Designing a minibinder against a VapC family toxin

The target was a VapC family toxin from a type II toxin-antitoxin system of Acidobacteriota, possibly a single domain of the protein: MNQIFYADSSVLVKRHVSEIGSAWFQNLLLPASNNSIITAKLSIVEVFSAFNRRKREAKISQIDYNDFAKDFSTISNNEYLILELSDLIIVESNRLLETHPLRAGDAIQLATAIYARNMLRNSRLPFPIFLASDNKLLDAAVAEGFTTDNPNLHP

The starting design was a minibinder of 86 residues: EIDEDDEDDFEEMFEYLEEEFEELAKNADEDDAEDVEYLLEVLEEGMDKYYKDKDHKSGKHHSFRSQIKFLQFILRQLEAKIRERQ

Modelled complex:
């Protein structure tokens, strides 16, 4: 079945760095599934930040980092729908910050998912399933009407 | 960087998408055809804006390229939706 997911940066990292939920997320993205990933432009920076942090902490090697960065850049260019930050997303992010206990980056991720949902609604397409690893972000997404999942619940 | 070949690529992508949406509307039921026709209007308006902004030589090409990728994504989703009904 073709499904549409919105994935925040912590989920995108799991496609490259082997950790809890990685096998599950990689299985969702097997070519035969025809599943699609939407994410924010901010995720590009956040994923590279996550790779660099793991390298600084000696959890991945420089060789691993080089491979992950190359693979992520290729996949981002060819597979993901990456949405630009717009004034509408900024306004929505500010509303979310007033309503939910979110960090600014998480608010941008959720606001971008709301934008994507609105575009899909206008085309009568299914709403994206919101994927994230942080419970505060997941709780906010549920409150905003998303179906959600957490890769950390899928060992 | 951006050059004249990139502009020709944009025009070819526009024509390709327009043809694909028109074919999809032709094969769709009445409700799906309405959605596709709306997206054709969005595409045409985007292209009109592209041509009006072309002489300013600003970063508008990056915005338009992103819009094209979004419409390609939507086209693929609509094709899948219509195929599932068959």
């Amino acid at each position: 079945m073709n499904q549409i997911f919105y994935a925040d940066s912590s989920v995108l990292v799991k496609r490259h760095v082997s950790e809890i939920g990685s096998a599950w997320f990689q299985n969702l993205l097997l070519p035969a599934s025809n599943n699609s990933i939407i994410t924010a432009k901010l995720s590009i920076v956040e994923v590279f930040s996550a790779f660099n942090r793991r390298k600084r902490e000696a959890k991945i090697s420089q060789i691993d980092y080089n491979d992950f960065a190359k693979d992520f850049s290729t996949i981002s260019n060819n597979e993901y729908l990456i949405l630009e930050l717009s004034d509408l997303i900024i306004v929505e992010s500010n509303r979310l910050l007033e309503t939910h206990p979110l960090r600014a980056g998480d608010a941008i991720q959720l606001a971008t998912a709301i934008y994507a949902r609105n575009m899909l609604r206008n085309s009568r397409l299914p709403f994206p399933i919101f994927l994230a690893s942080d419970n505060k972000l997941l709780d906010a997404a549920v409150a905003e009407g998303f179906t959600t999942d957490n890769p950390n619940l899928h060992p | 960087e951006i050059d004249e070949d990139d502009e020709d690529d944009f025009e070819e992508m526009f024509e390709y998408l327009e043809e694909e949406f028109e074919e999809l509307a032709k094969n769709a039921d009445e409700d799906d055809a309405e959605d596709v026709e709306y997206l054709l209007e969005v595409l045409e308006e985007g292209m009109d804006k592209y041509y009006k902004d072309k002489d300013h030589k600003s970063g508008k090409h990056h915005s338009f390229r992103s819009q094209i990728k979004f419409l390609q994504f939507i086209l693929r989703q609509l094709e899948a939706k219509i195929r599932e009904r068959q």

The site combined a largely nonpolar surface, formed by target strand residues I4, S36, I38 and L81, helix residue M119 and loop residue L125, with the charged loop residues E84 and R124. The binder's third helix laid F70, F73, I74, Q77 and L78 on that surface, while E34 and D35 of its second helix formed salt bridges with target R124.

Nothing was tested at the bench; every structure and every effect on binding was predicted by a model. Each mutant was made by editing the best binder so far, called the template, and was compared with it.

1. The first edit was A to T at position 80, in the third helix, where alanine had grazed target N2. Predicted binding moved in neither direction, and the template was kept. Threonine rested more fully against N2, but the added contact apparently counted for little.

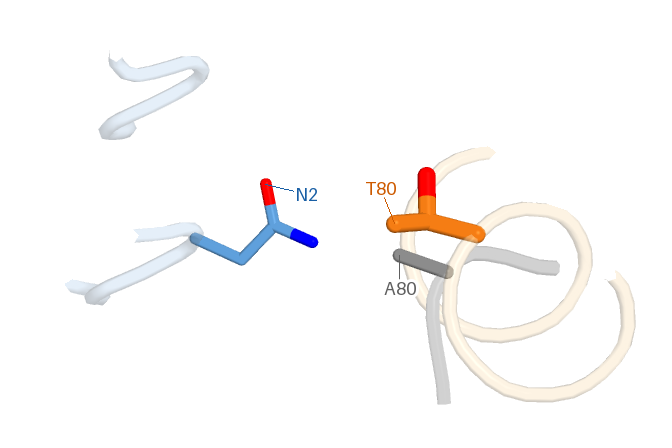
A to T at binder position 80 beside target N2, with the old side chain in gray, the new one in orange and target residues in blue. Throughout, dashed lines are the polar contacts of just the one model drawn; only those that persist from model to model count as bonds in the text.

2. This mutant combined D to P at position 31 with K to S at position 81. D31, in the second helix, had lightly touched target R124, while K81, in the third, had hydrogen-bonded to the R124 backbone and lain against target L125. Given these edits, the model expected diminished binding, and both were dropped. No reliable bound arrangement emerged. Proline may have disturbed its helix, or serine may have been too short to replace lysine, but the effects could not be separated.

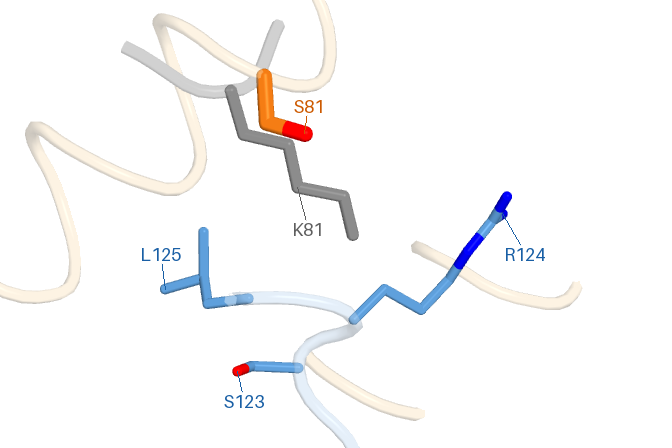
K to S at binder position 81, with target S123, R124 and L125.

3. D to P at position 35 was paired with F to I at position 73. D35 had lain against target R124 in a salt bridge, and F73 had covered target I4, S36, I38 and L81. For this pair, predicted binding was roughly steady, and the template stood. The model could not place the mutant with confidence, however, so this was weak evidence that either edit was tolerated.

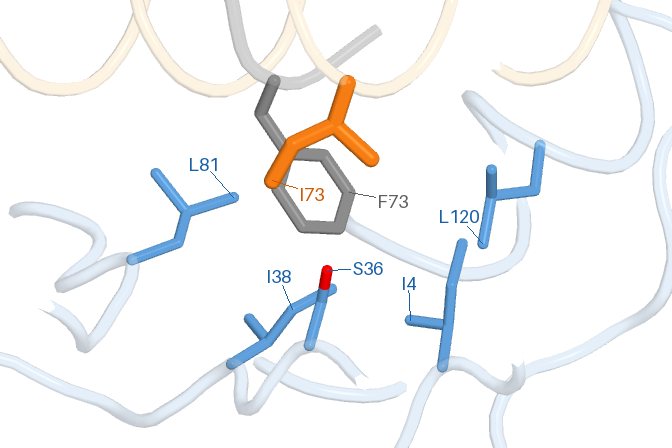
F to I at binder position 73, with target I4, S36, I38, L81 and L120.

4. The edit was S to A at position 66, where the third helix had formed a hydrogen bond to target E84. The model suggested that affinity stayed about where it was, and serine was retained. Alanine, which lacks a hydroxyl group, only brushed E84. The hydrogen bond was probably worth little, as is common where water can substitute.

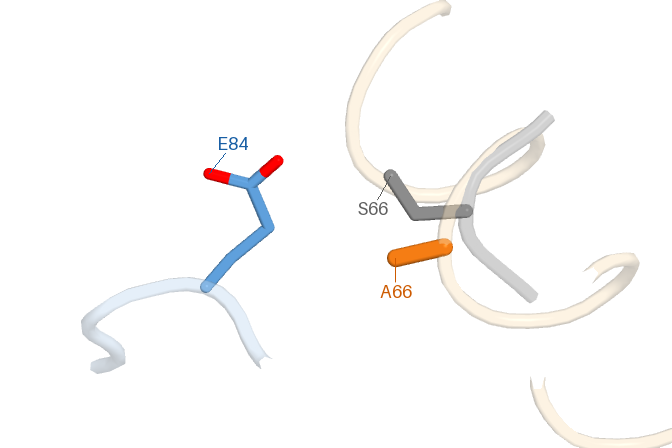
S to A at binder position 66, beside target E84.

5. A to I at position 80 again replaced the alanine that had grazed target N2. The prediction showed no clear movement in binding, and the template was unchanged. Isoleucine lay against target N2 and N34. As with threonine, extra contact with this polar part of the target seemed to offer little.

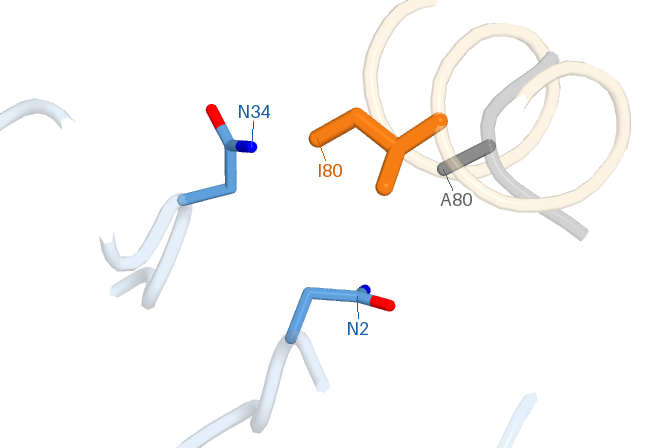
A to I at binder position 80, with target N2 and N34.

6. The edit was D to E at position 31, where aspartate had only just reached target R124. Given this edit, the model expected improved binding, and the mutant became the template. E31 formed a salt bridge and a backbone hydrogen bond with R124, probably because an extra methylene group brought the carboxylate within range. Elsewhere, binder F70 gained contact with target Y115 and A116, and binder I74 moved from target L125 to M119.

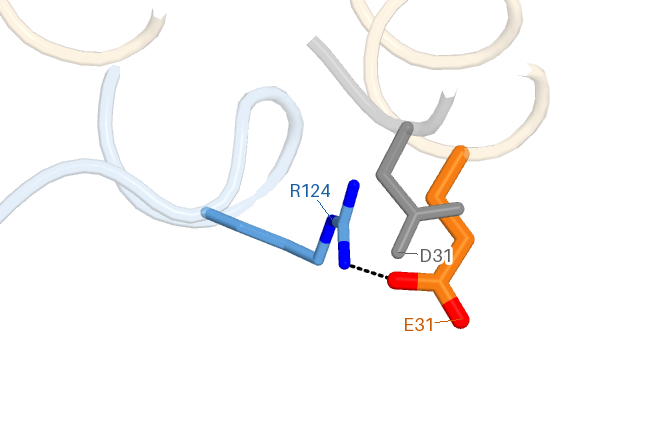
D to E at binder position 31, beside target R124.

7. D to G at position 35 removed a side chain that had lain against target S123 and R124 and formed a salt bridge with the latter. For this edit, predicted binding was higher, and glycine was carried forward. G35 only skimmed target N122, S123 and R124, but binder Y38, L39 and S63 gained contact with target M119, S123 and E84, respectively. Binder S66 drew back from target E84, and binder F70 from target Y115. Losing the side chain may have let the second helix settle closer, with binder E31 and E34 still available to pair with the arginine.

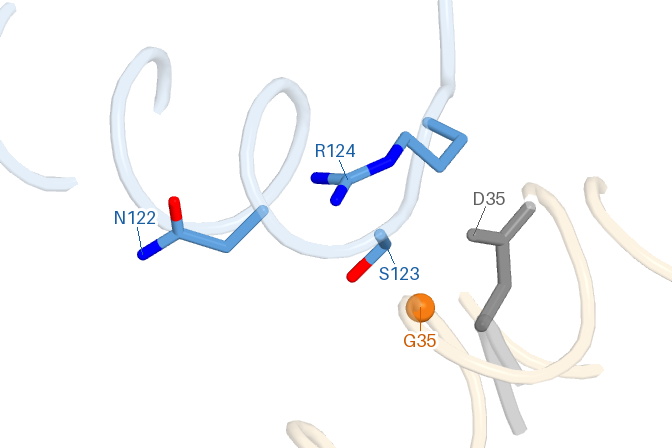
D to G at binder position 35, with target N122, S123 and R124.

8. This mutant joined Y to F at position 38 with S to A at position 63. Y38, in the second helix, had rested on target M119 and N122, and S63, in the third, on target E84. The model put affinity higher than before, and both edits entered the template. F38 kept the same partners, whereas A63 had no lasting target contact. Binder S66 regained target E84, and binder F70 regained target Y115 while leaving I38. A ring without a hydroxyl may have suited the methionine, and alanine may have steadied its helix, but neither edit was tested alone.

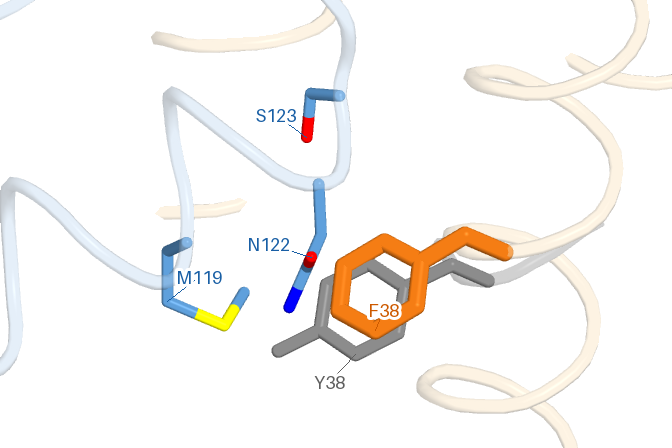
Y to F at binder position 38, with target M119, N122 and S123.

9. The edit was S to H at position 66, where serine had sat against target E84. The predicted direction of binding was downward, so serine stayed. Histidine hydrogen-bonded to E84 and reached target I82, while binder A63 met target E84 and binder F70 met target I38. However, F70 lost target Y115 and A116, and binder Q77 lost target I4. Since alanine had been tolerated here, the bulkier ring probably disturbed the seating of the helix.

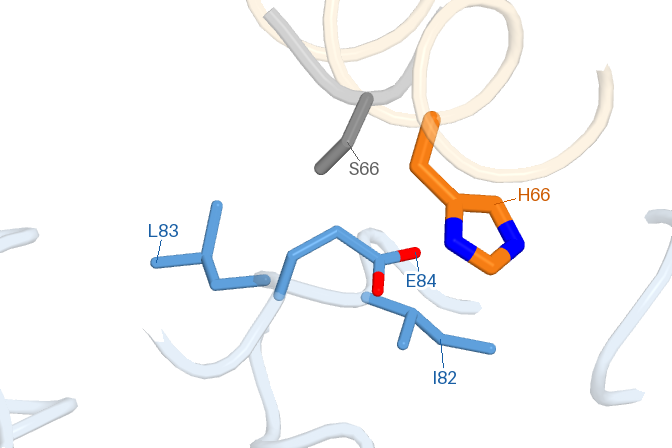
S to H at binder position 66, with target I82, L83 and E84.

10. D to I at position 6 changed a loop residue that had no persistent contact with the target. The model expected essentially unaltered binding, and the edit was not kept. Isoleucine found no partner either, presumably because the loop lay too far from the site.

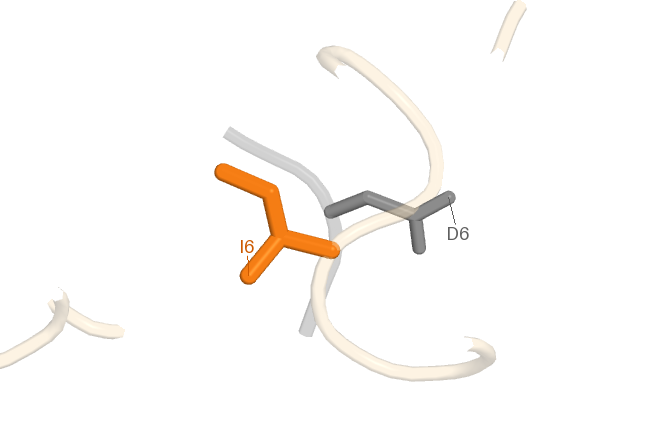
D to I at binder position 6, with no target residue near enough to be drawn.

11. F to I at position 73 was now made alone. In this template, the ring had covered target I4, S36 and L81. For this edit, predicted binding was much lower, and phenylalanine was retained. Isoleucine reached only L81; binder F70 also lost target L83 and Y115, and binder S66 lost target E84. The smaller, branched side chain apparently could not span the strands as the ring had. The neutral result of mutant 3 carried less weight, since it involved another template, a second edit and an uncertain structure.

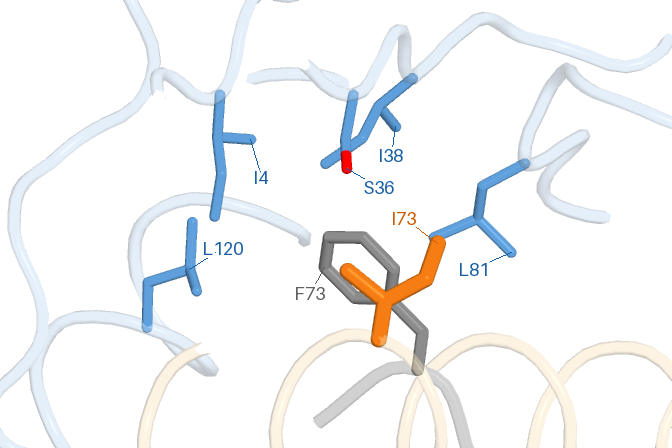
F to I at binder position 73, among target I4, S36, I38, L81 and L120.

12. The edit was L to V at position 43, a second-helix residue without sustained target contact. The model suggested that this left affinity higher than before, and the mutant became the template. Valine made no sustained contact either, so the contacts did not explain the gain.

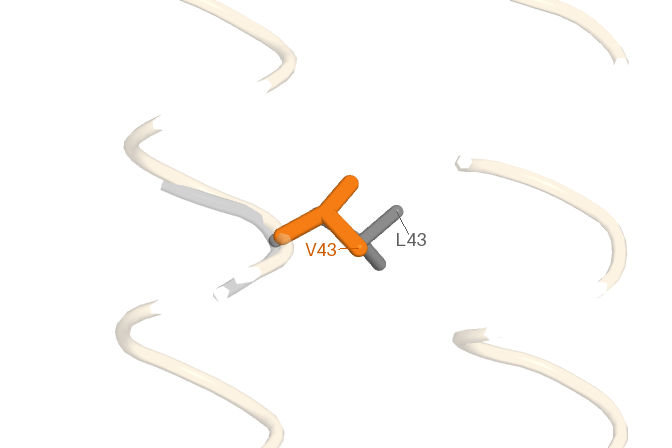
L to V at binder position 43, with no target residue close enough to show.

13. H to T at position 62 was combined with L to I at position 78, both in the third helix. H62 had brushed target E84, and L78 had leaned on target L125. Predicted binding turned sharply downward, and neither edit was kept. The new residues preserved those contacts, but binder E31 no longer lay against target R124. Threonine and isoleucine both branch at the beta carbon, which may have strained the helix, although the loss could not be assigned to either.

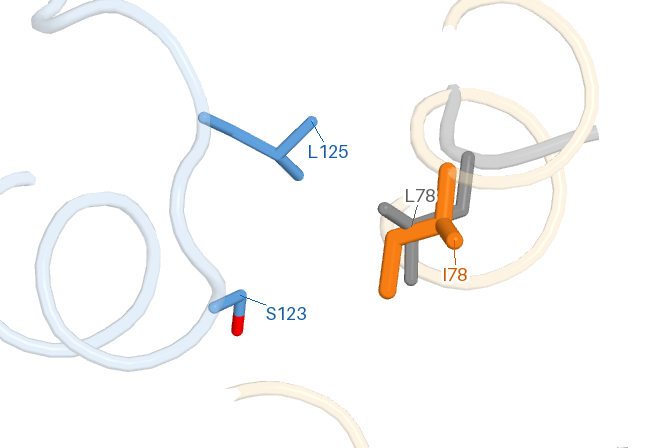
L to I at binder position 78, with target S123 and L125.

14. The edit was G to T at position 35, where glycine had skimmed target N122, S123 and R124. Given this edit, the model expected greatly diminished binding, and glycine stayed. Threonine pressed against R124, and the binder shifted on the target. Binder Q77 gained a hydrogen bond to target S36, but binder E31 and F38 lost their packing with target R124 and M119, respectively, and binder S66 lost a hydrogen bond to the target E84 backbone. Together with the earlier gain on removing aspartate, this suggested that the closer fit left little room for a side chain.

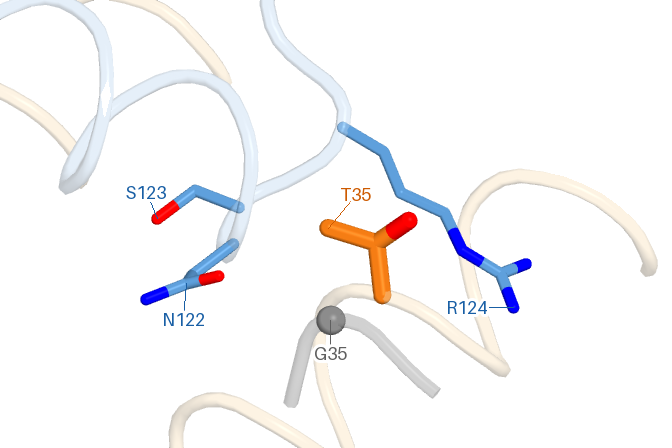
G to T at binder position 35, with target N122, S123 and R124.

15. E to K at position 34 reversed the charge of a residue that had formed a salt bridge with target R124. For this edit, computed binding was about steady, and the template was kept. Lysine only grazed target N122 and R124, while binder E31 exchanged its packing against R124 for a salt bridge. That neighboring acid may have compensated for the one removed.

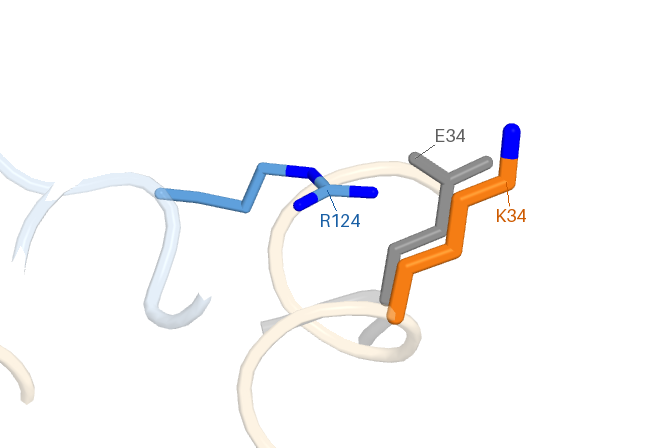
E to K at binder position 34, beside target R124.

16. D to E at position 53 lengthened a loop residue that had no stable contact with the target. The model left affinity about where it was, and the edit was not adopted. Glutamate kept the charge and likewise stayed clear of the target, which probably explained the lack of effect.

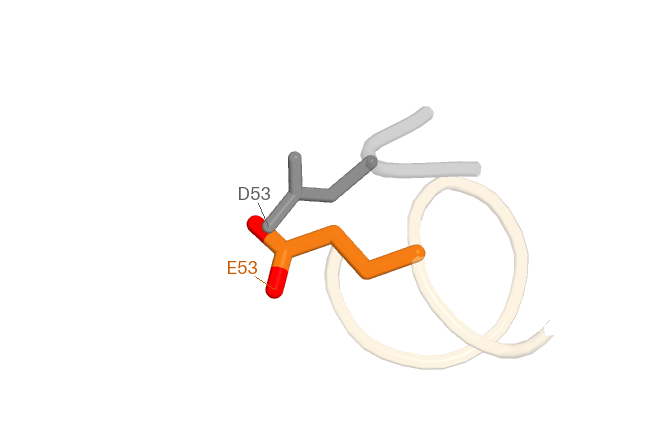
D to E at binder position 53, with no target residue in drawing range.

The best design was mutant 12, which carried D to E at position 31, D to G at position 35, Y to F at position 38, L to V at position 43 and S to A at position 63. It was predicted to bind far better than the starting design, and its interface was modelled with confidence. Its sequence was: EIDEDDEDDFEEMFEYLEEEFEELAKNADEEDAEGVEFLLEVVEEGMDKYYKDKDHKSGKHHAFRSQIKFLQFILRQLEAKIRERQ

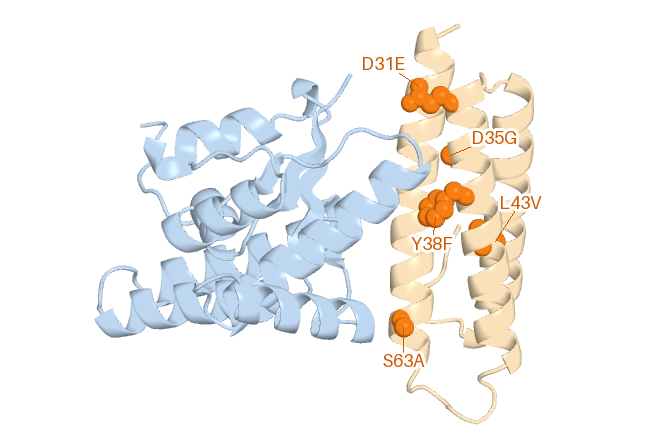
The whole final complex, with the target in pale blue, the binder in pale orange and the side chains that differ from the start as orange spheres.

The predictions favored a binder whose third helix covered the target's nonpolar surface with large side chains. Binder F73 spanned target I4, S36, I38 and L81, and binder F70 lay against target L81, L83, Y115, A116 and M119. The aliphatic binder residues I74 and L78 covered target L125, while the long polar binder residues Q77 and K81 hydrogen-bonded to target N2 and the R124 backbone, respectively. A small residue suited binder position 66, beside target E84.

On the binder's second helix, the predictions favored glutamate at position 31 to reach target R124, with the acid at position 34 apparently dispensable alongside it. Glycine was preferred at position 35, accompanied by an aromatic ring at position 38 against target M119 and N122, and leucine at position 39 against target S123. Valine at position 43 was favored for reasons the contacts did not reveal. The changes to avoid, according to the model, were added bulk at binder positions 35 and 66, loss of the ring at position 73, and the paired edits tried at positions 31 and 81 and at positions 62 and 78.